Target, a DUF2190 domain-containing protein from Pseudomonadota: MANPGFIKTYDAGAAITPYTIVKFTGTDFQVIPAAAVGDSLAGVTTEIASNSGERVDVVHSGCAYVQAGGTIAAGDPITTNASGQAVKAAPASGANNNCIGRARQSAVSGDVFEVLLDFFTLQG

Starting nanobody, numbered sequentially along the chain: QVQLQESGGGLVQAGGSLRLSCAASGRTSSNFWMGWFRQAPGKEREFVTAIHMKYGLRNYADSVKGRFTISRDNAKNTAYLQMNSLKPEDTAVYYCAGRERLGPFTADEVDYWGQGTQVTVSS

Computed backbone of the complex, before any changes:
Amino acid sequence: MANPGFIKTYDAGAAITPYTIVKFTGTDFQVIPAAAVGDSLAGVTTEIASNSGERVDVVHSGCAYVQAGGTIAAGDPITTNASGQAVKAAPASGANNNCIGRARQSAVSGDVFEVLLDFFTLQG
Amino acid sequence: QVQLQESGGGLVQAGGSLRLSCAASGRTSSNFWMGWFRQAPGKEREFVTAIHMKYGLRNYADSVKGRFTISRDNAKNTAYLQMNSLKPEDTAVYYCAGRERLGPFTADEVDYWGQGTQVTVSS
Repeated sequence: MANPGFIKTYDAGAAITPYTIVKFTGTDFQVIPAAAVGDSLAGVTTEIASNSGERVDVVHSGCAYVQAGGTIAAGDPITTNASGQAVKAAPASGANNNCIGRARQSAVSGDVFEVLLDFFTLQG
Repeated sequence: QVQLQESGGGLVQAGGSLRLSCAASGRTSSNFWMGWFRQAPGKEREFVTAIHMKYGLRNYADSVKGRFTISRDNAKNTAYLQMNSLKPEDTAVYYCAGRERLGPFTADEVDYWGQGTQVTVSS
């Protein structure tokens, strides 16, 4: 079981599946699934799916479970794909990927795996 | 009322494989988690694996990752557990578990239990 640091509650601006990487929308206290490596990443949701307009808990620090959208190796820097699923950050030369942290374990697409949250930007 | 029908199990030599299945009846929505816990003699039930029946998300205990694979058939509300590379320490009663409320898949949070299936791995 992951050991989260702190969790805060937000308004869901869209439907959010369990263990999804979310971004700030620009509306106070609102998040939606992240969709691009340049998004303002807020953290990862919990095992609870949320409908649009519901409240959603977001893990901001510590260790969090996240759904994999591809093949992950332990230690990989983690960013989002178009669906808020975790993928290995592999920025093109000169490009930036915003990352939520590093994988603590390996995973394949559809697995839930642990990330040590530690937000940073990775430049290719 | 939701009921879990388990099958599989038995005796196998170390290194062997077994496949468990668990069918949920009395439930029409797939928006829930199914999985397995196991209990060895003198020990507490421990989490083995779970799958979200709607989204297909999978979680594994560290001790079984890479050796066990969970899958599901949404149309039948059935989860399957393929256990490969079995070790004597995998010997336990395996309990199918269902969780309707979303939350960590701990024994205290399980909503439905199956009857249990003995798995014995001999050396």

All the structures and outcomes below are model-based predictions, and none has been tested experimentally.

## Trial 1: positions 55, 56 and 57

Three edits went into the binder's CDR2: Tyr55→Leu, Gly56→Leu and Leu57→Ile. Tyr55 had packed against the target's Thr17 and Pro18, Gly56 had grazed Gly110, and Leu57 had rested on Pro18 and Gln67.

Predicted binding after these edits was far weaker, and the starting design remained the current lead. The variant could not be placed reliably on the target. Losing an aromatic ring beside Pro18 and stiffening a flexible glycine position were both possible causes, though neither was isolated.

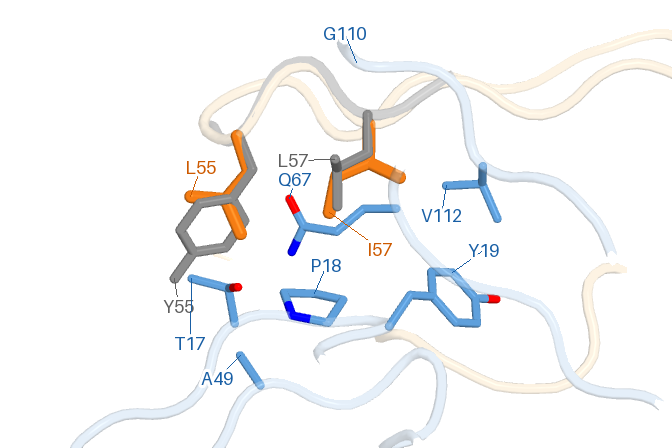
Leu57→Ile and Tyr55→Leu laid onto the earlier pose near the target's Thr17, Pro18 and Gln67, with old side chains gray, new ones orange and target residues blue. Dashes in these pictures mark polar contacts in a single prediction; only those that persist from model to model count as bonds in the text.

## Trial 2: position 102

Leu102→Met replaced a CDR3 side chain that had packed against the target's Glu47.

The prediction was that this would render the binder less potent, so the current lead was kept. No dependable pose emerged. Methionine is more flexible than leucine and may have steadied the loop less well, but there were no contacts to confirm that.

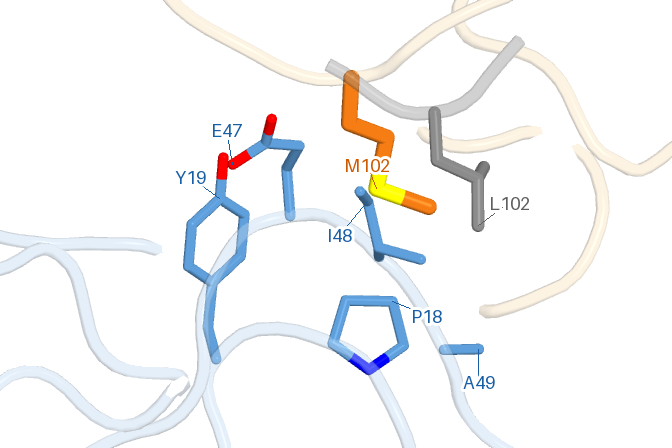
Leu102→Met near the target's Tyr19, Glu47 and Ile48.

## Trial 3: positions 102 and 103

Leu102→Gly and Gly103→Lys were made together. Both old residues had met the target's Glu47, Leu102 by packing and Gly103 through a backbone hydrogen bond.

Compared with the current lead, the variant's modelled binding was judged better, and it took over. Yet both new residues only brushed Glu47. Lysine's positive charge might have suited that acidic neighbor, but no salt bridge appeared, and the contacts left the gain unexplained.

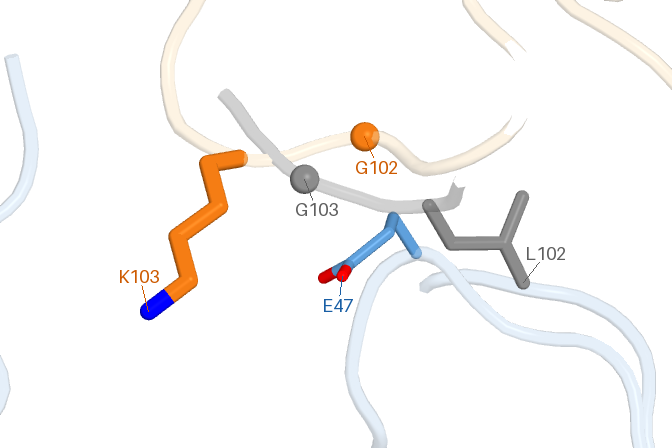
Leu102→Gly and Gly103→Lys by the target's Glu47, with the old binder laid onto the new pose.

## Trial 4: positions 57 and 103

Leu57→Ala shortened the side chain lying on the target's Pro18 and Gln67, while Lys103→Asn replaced one that had scarcely reached Glu47.

Once these were in the sequence, predicted affinity was much lower, and both were dropped. The binding pose became uncertain. Alanine cannot cover the surface that leucine does, which made position 57 the likelier culprit, although the lost charge at 103 could have contributed.

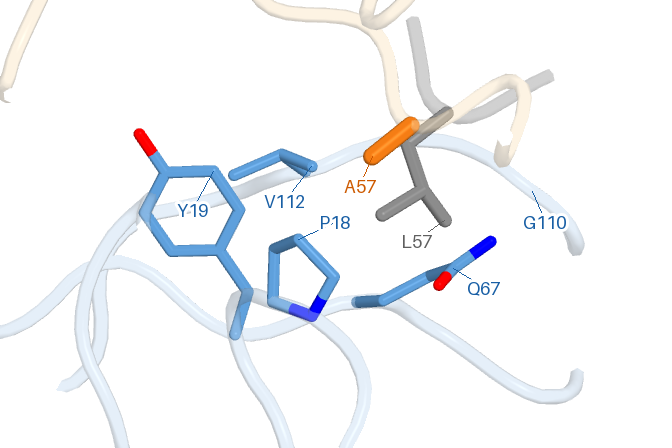
Leu57→Ala near the target's Pro18, Gln67 and Gly110.

## Trial 5: position 58

The single edit was Arg58→Gln in CDR2. Arg58 had paired its backbone with the target's Gly110 and Val112 and packed on Gly110. It had also hydrogen-bonded to the backbone of the target's Ser109 and formed a salt bridge with Asp111.

Set against the current lead, this variant was predicted to be a far weaker binder and was discarded. It had no trustworthy pose. Glutamine has the same backbone groups but is shorter and neutral, so arginine's long, charged side chain probably anchored the loop to this target strand.

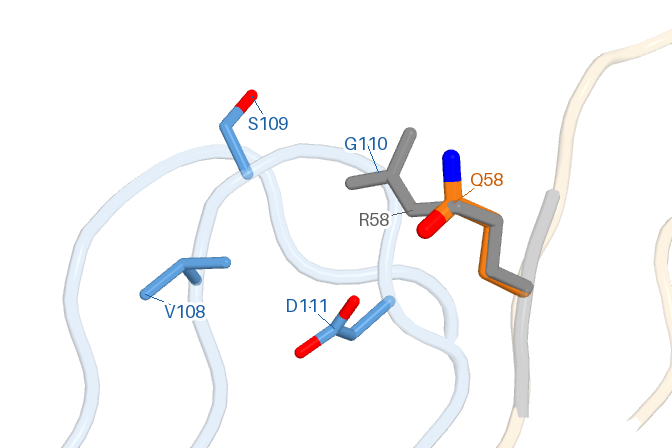
Arg58→Gln laid onto the earlier pose beside the target's Ser109, Gly110 and Asp111.

## Trial 6: positions 99, 103 and 109

The binder's CDR3 received Arg99→Gly, Lys103→Gly and Glu109→Ser. Neither Arg99 nor Glu109 had touched the target consistently, and Lys103 had only skimmed Glu47.

Against the target, the three edits made for a better predicted binder, which became the current lead. The edited positions stayed just as peripheral, but the binder's Trp33 in CDR1, which had packed on Tyr19 in the starting design, gained contact with Pro18. A change in CDR3's shape may have let the binder settle differently, though no single edit could be credited.

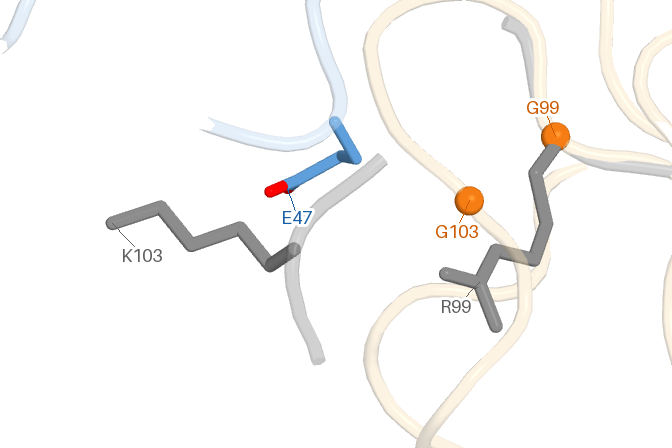
Lys103→Gly and Arg99→Gly with the target's Glu47, the old binder laid onto the new pose.

## Trial 7: position 56

Gly56→Asp added an acidic side chain where the binder had made only glancing contact with the target's Gly110.

Computed binding after the edit was about the same, so Gly56 stayed. Asp56 likewise just grazed Gly110. The position seemed able to accept a small polar side chain without offering it a partner.

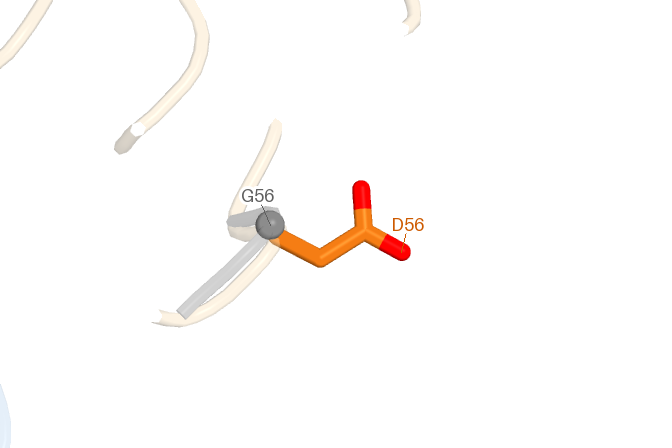
Gly56→Asp, with no target residue close enough to be drawn.

## Trial 8: position 59

Asn59→Leu changed a CDR2 residue that had lightly touched the target's Tyr65 and Val112.

The edit was predicted to render the binder more potent, and it joined the current lead. Leu59 packed against Tyr19 and Val112. An aromatic ring and a valine offer a largely nonpolar surface, which a leucine probably covered better than a polar amide of similar size.

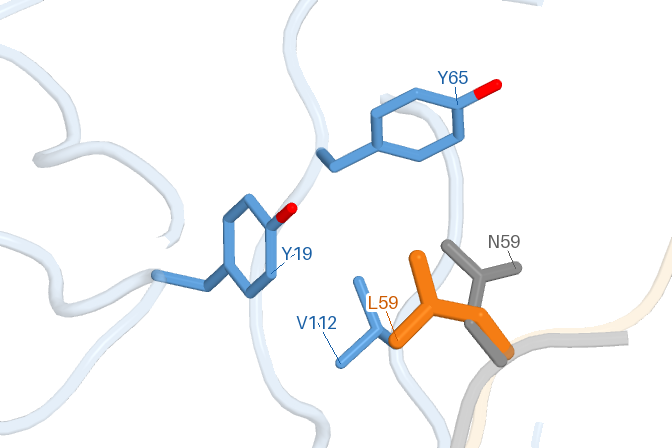
Asn59→Leu among the target's Tyr19, Tyr65 and Val112.

## Trial 9: position 105

Phe105→Trp enlarged a CDR3 ring that had packed on the target's Tyr65.

The variant's predicted binding was judged roughly equivalent to that of the current lead, which kept Phe105. Trp105 held on to Tyr65 and also reached Tyr19. There was apparently room for the larger ring, but the extra contact brought no clear benefit.

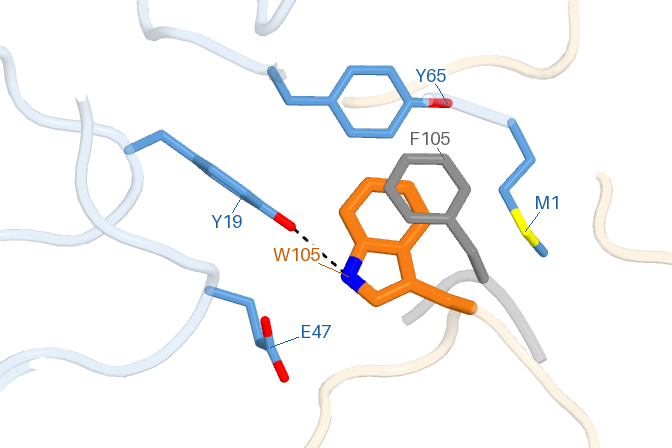
Phe105→Trp near the target's Tyr19, Glu47 and Tyr65.

## Trial 10: positions 56, 58 and 103

This trial combined Gly56→Ser, Arg58→Lys and Gly103→His. Gly56 had brushed the target's Gly110, Arg58 had engaged Ser109 through Val112, and Gly103's backbone had hydrogen-bonded to Glu47.

With these in place, expected affinity was lower, and the current lead stood. Ser56 remained marginal, and His103 packed on Glu47 without the hydrogen bond. Lys58 kept the backbone pairing but lost the Asp111 salt bridge, the bond to Ser109 and the packing on Gly110. Together with trial 5, this suggested that arginine's broad guanidinium group mattered beyond its charge, though the other edits may have shared the blame.

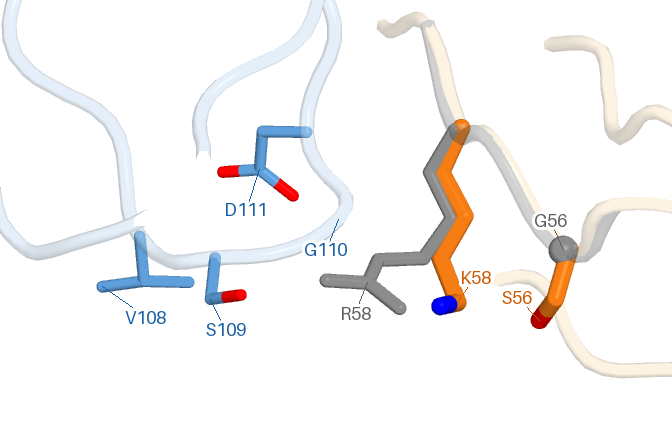
Arg58→Lys and Gly56→Ser beside the target's Ser109, Gly110 and Asp111.

## Trial 11: positions 57 and 59

Leu57→Trp and Leu59→Tyr put aromatic rings into CDR2. Leu57 had sat against the target's Pro18 and Gln67, and Leu59 against Tyr19 and Val112.

Next to the current lead, the variant was a much weaker binder in the prediction, and it was set aside. No convincing pose was found. One or both rings may have been too bulky to fit while the neighboring Arg58 stayed paired with the target strand.

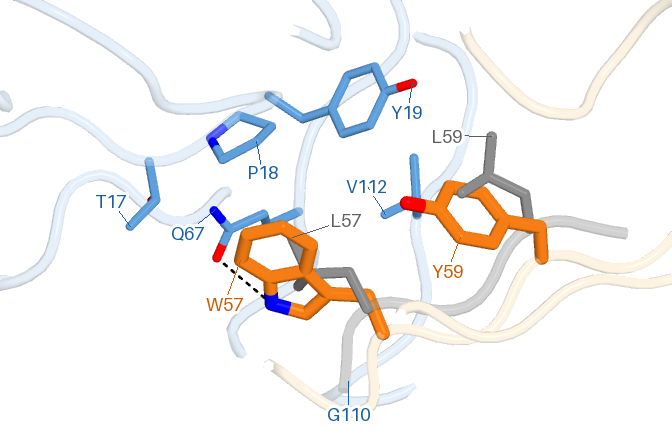
Leu57→Trp and Leu59→Tyr near the target's Pro18, Tyr19, Gln67 and Val112.

## Trial 12: positions 55, 103 and 105

The edits were Tyr55→His, Gly103→Ser and Phe105→Leu. In the current lead, Tyr55 had covered the target's Thr17, Pro18 and Ala49, Gly103 had its backbone bond to Glu47, and Phe105 had rested on Tyr65.

Together they made for a worse predicted binder and were not kept. His55 retained only Thr17, Ser103 hydrogen-bonded to Tyr19 in place of Glu47, and Leu105 still packed on Tyr65. Proline stacks well against a tyrosine ring, so losing Pro18 was one plausible cost.

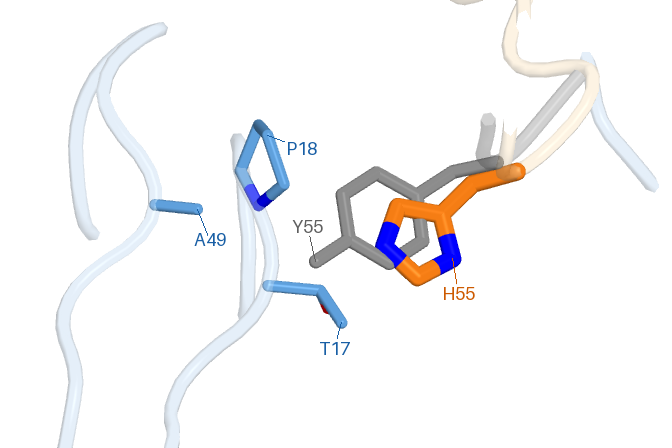
Tyr55→His beside the target's Thr17, Pro18 and Ala49.

## Trial 13: positions 56 and 102

Gly56→Phe and Gly102→Arg added large side chains at positions that had hardly touched the target's Gly110 and Glu47, respectively.

Modelled binding after the pair was weaker, leaving the current lead unchanged. Phe56 found no further contact, while Arg102 formed a salt bridge with Glu47. An exposed ion pair often gains little because both partners must shed water, and Phe56 may have strained its loop, but the contacts did not explain the decline.

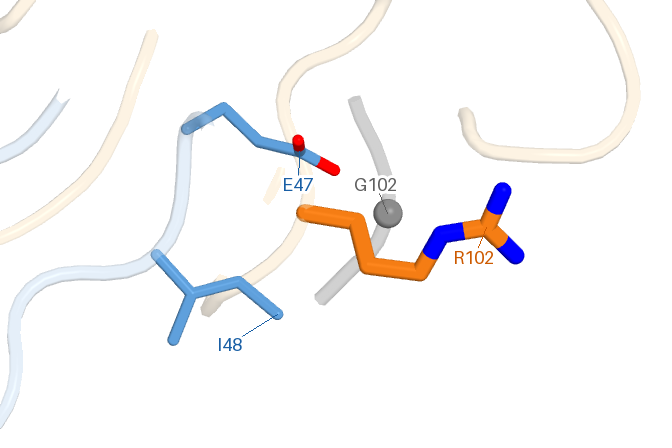
Gly102→Arg near the target's Glu47 and Ile48.

## Trial 14: position 102

Gly102→Leu restored the starting residue where glycine had only grazed the target's Glu47.

The prediction was that this would render the binder more potent, and it became the current lead. Leu102 itself made no lasting target contact. Instead, the binder's Asn31 and Arg101 gained packing on Ile48, and Asn31 hydrogen-bonded to the backbone of Ala49. Leucine may have helped indirectly by shaping CDR3. Since it had been removed in the favorable pair of trial 3, its value perhaps depended on the surrounding sequence.

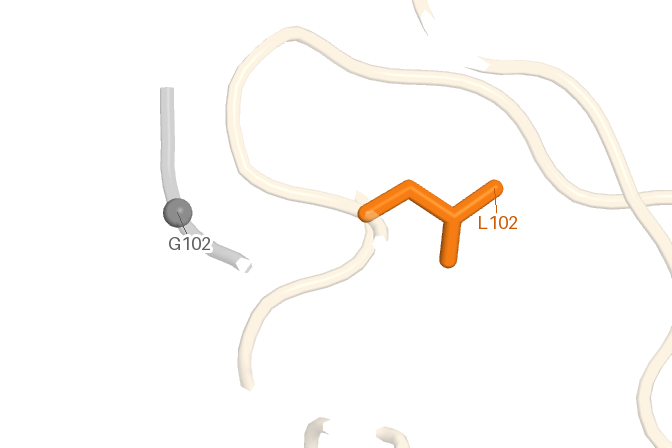
Gly102→Leu with the old binder laid onto the new pose and no target residue close enough to be drawn.

## Trial 15: positions 59, 103 and 104

Leu59→Asn came with Gly103→Ser and Pro104→Tyr. Leu59 had packed on the target's Tyr19, Tyr65 and Val112, Gly103 had skimmed Tyr19, and Pro104 had lain against Tyr65.

Compared with the current lead, the variant's computed binding was judged worse, and it was dropped. Asn59 merely brushed Val112, as Ser103 did Glu47, and the binder's Trp33 lost Pro18. Tyr104 packed on Glu47 and hydrogen-bonded to it. In line with trial 8, the lost nonpolar packing probably outweighed that new bond.

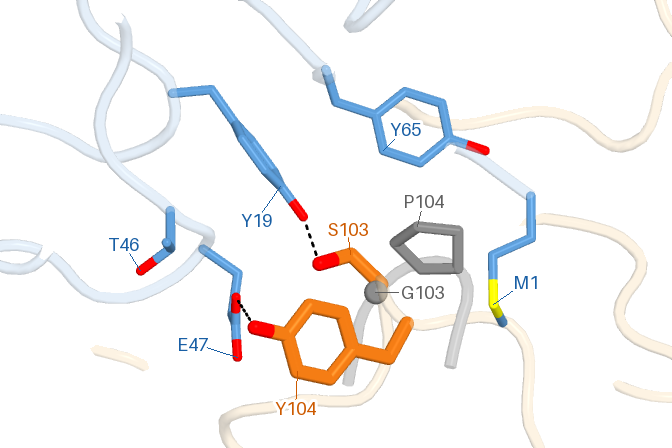
Pro104→Tyr and Gly103→Ser near the target's Tyr19, Glu47 and Tyr65.

## Trial 16: positions 31, 55 and 105

Asn31→Ser, Tyr55→Arg and Phe105→Lys altered all three CDRs. Asn31 had engaged the target's Ile48 and Ala49, Tyr55 had packed on Thr17 and Pro18, and Phe105 on Glu47.

Once these were introduced, predicted affinity was far lower, and the current lead was retained. Ser31 had no steady contact, Arg55 kept only Thr17, and Lys105 lay against Met1. The binder's Trp33 also lost its packing and hydrogen bond with Glu47, and Leu57 lost Pro18. Trading two rings for flexible, charged chains may have loosened the whole interface, although the three edits could not be separated.

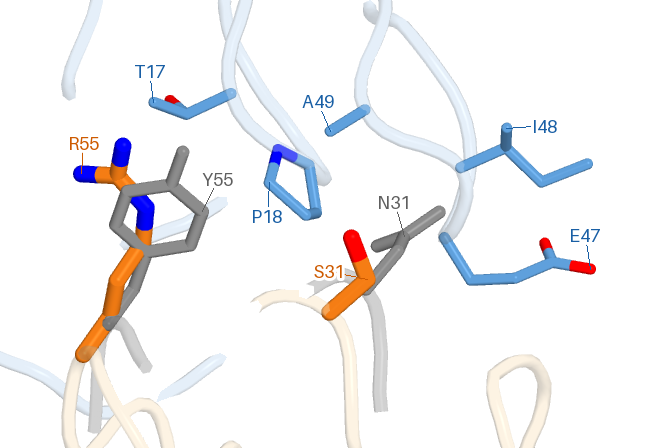
Tyr55→Arg and Asn31→Ser near the target's Thr17, Pro18, Ile48 and Ala49.

## The overall best design

The best design came from trial 14 and differed from the start only by Asn59→Leu, Arg99→Gly and Glu109→Ser, since positions 102 and 103 had reverted. Its predicted binding was far better than the starting design's, and its interface was modelled with confidence.

Its sequence: QVQLQESGGGLVQAGGSLRLSCAASGRTSSNFWMGWFRQAPGKEREFVTAIHMKYGLRLYADSVKGRFTISRDNAKNTAYLQMNSLKPEDTAVYYCAGGERLGPFTADSVDYWGQGTQVTVSS

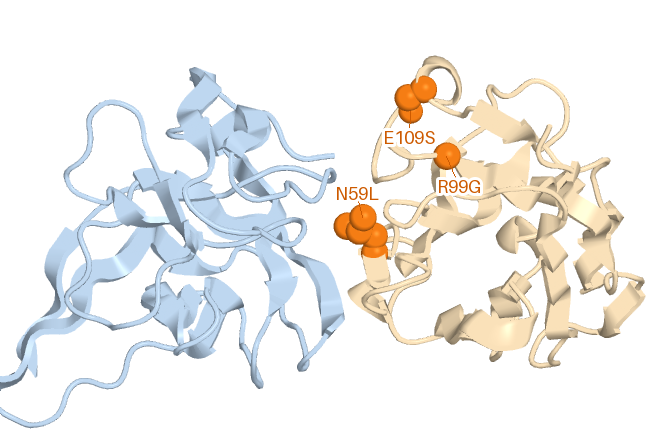
The whole final complex, with the target pale blue, the binder pale orange and side chains that differ from the start as orange spheres.

## What this target wants from a binder

The predictions favored an interface built around CDR2. Arginine at binder position 58 paired with the target strand at Gly110 and Val112 and reached Ser109 and Asp111. On either side, leucines gave medium-sized nonpolar packing: Leu57 on Pro18, Gln67 and Gly110, and Leu59 on Tyr19, Tyr65 and Val112. Aromatic residues suited the target's Thr17 to Tyr19 loop, with Tyr55 and Trp33 both on Pro18, though neither was edited alone.

Around that core, the binder's Asn31, Trp33, Arg101 and Phe105 engaged the Glu47 to Ala49 loop, with Arg101 supplying a salt bridge. Pro104 rested on the target's Tyr65, and framework Lys65 bonded to the backbone of Ser106. Gly99, Leu102 and the binder's Ser109 seemed to act indirectly, while Asp56 and Trp105 were tolerated without gain.

The predictions argued against replacing Arg58 or leaving asparagine at 59. Judging from combined edits, they also disfavored resizing Leu57, crowding 57 and 59 with rings, and swapping the aromatics at 55 and 105 for charged residues. A new bond to the target's Glu47 was not enough on its own to mark a better design.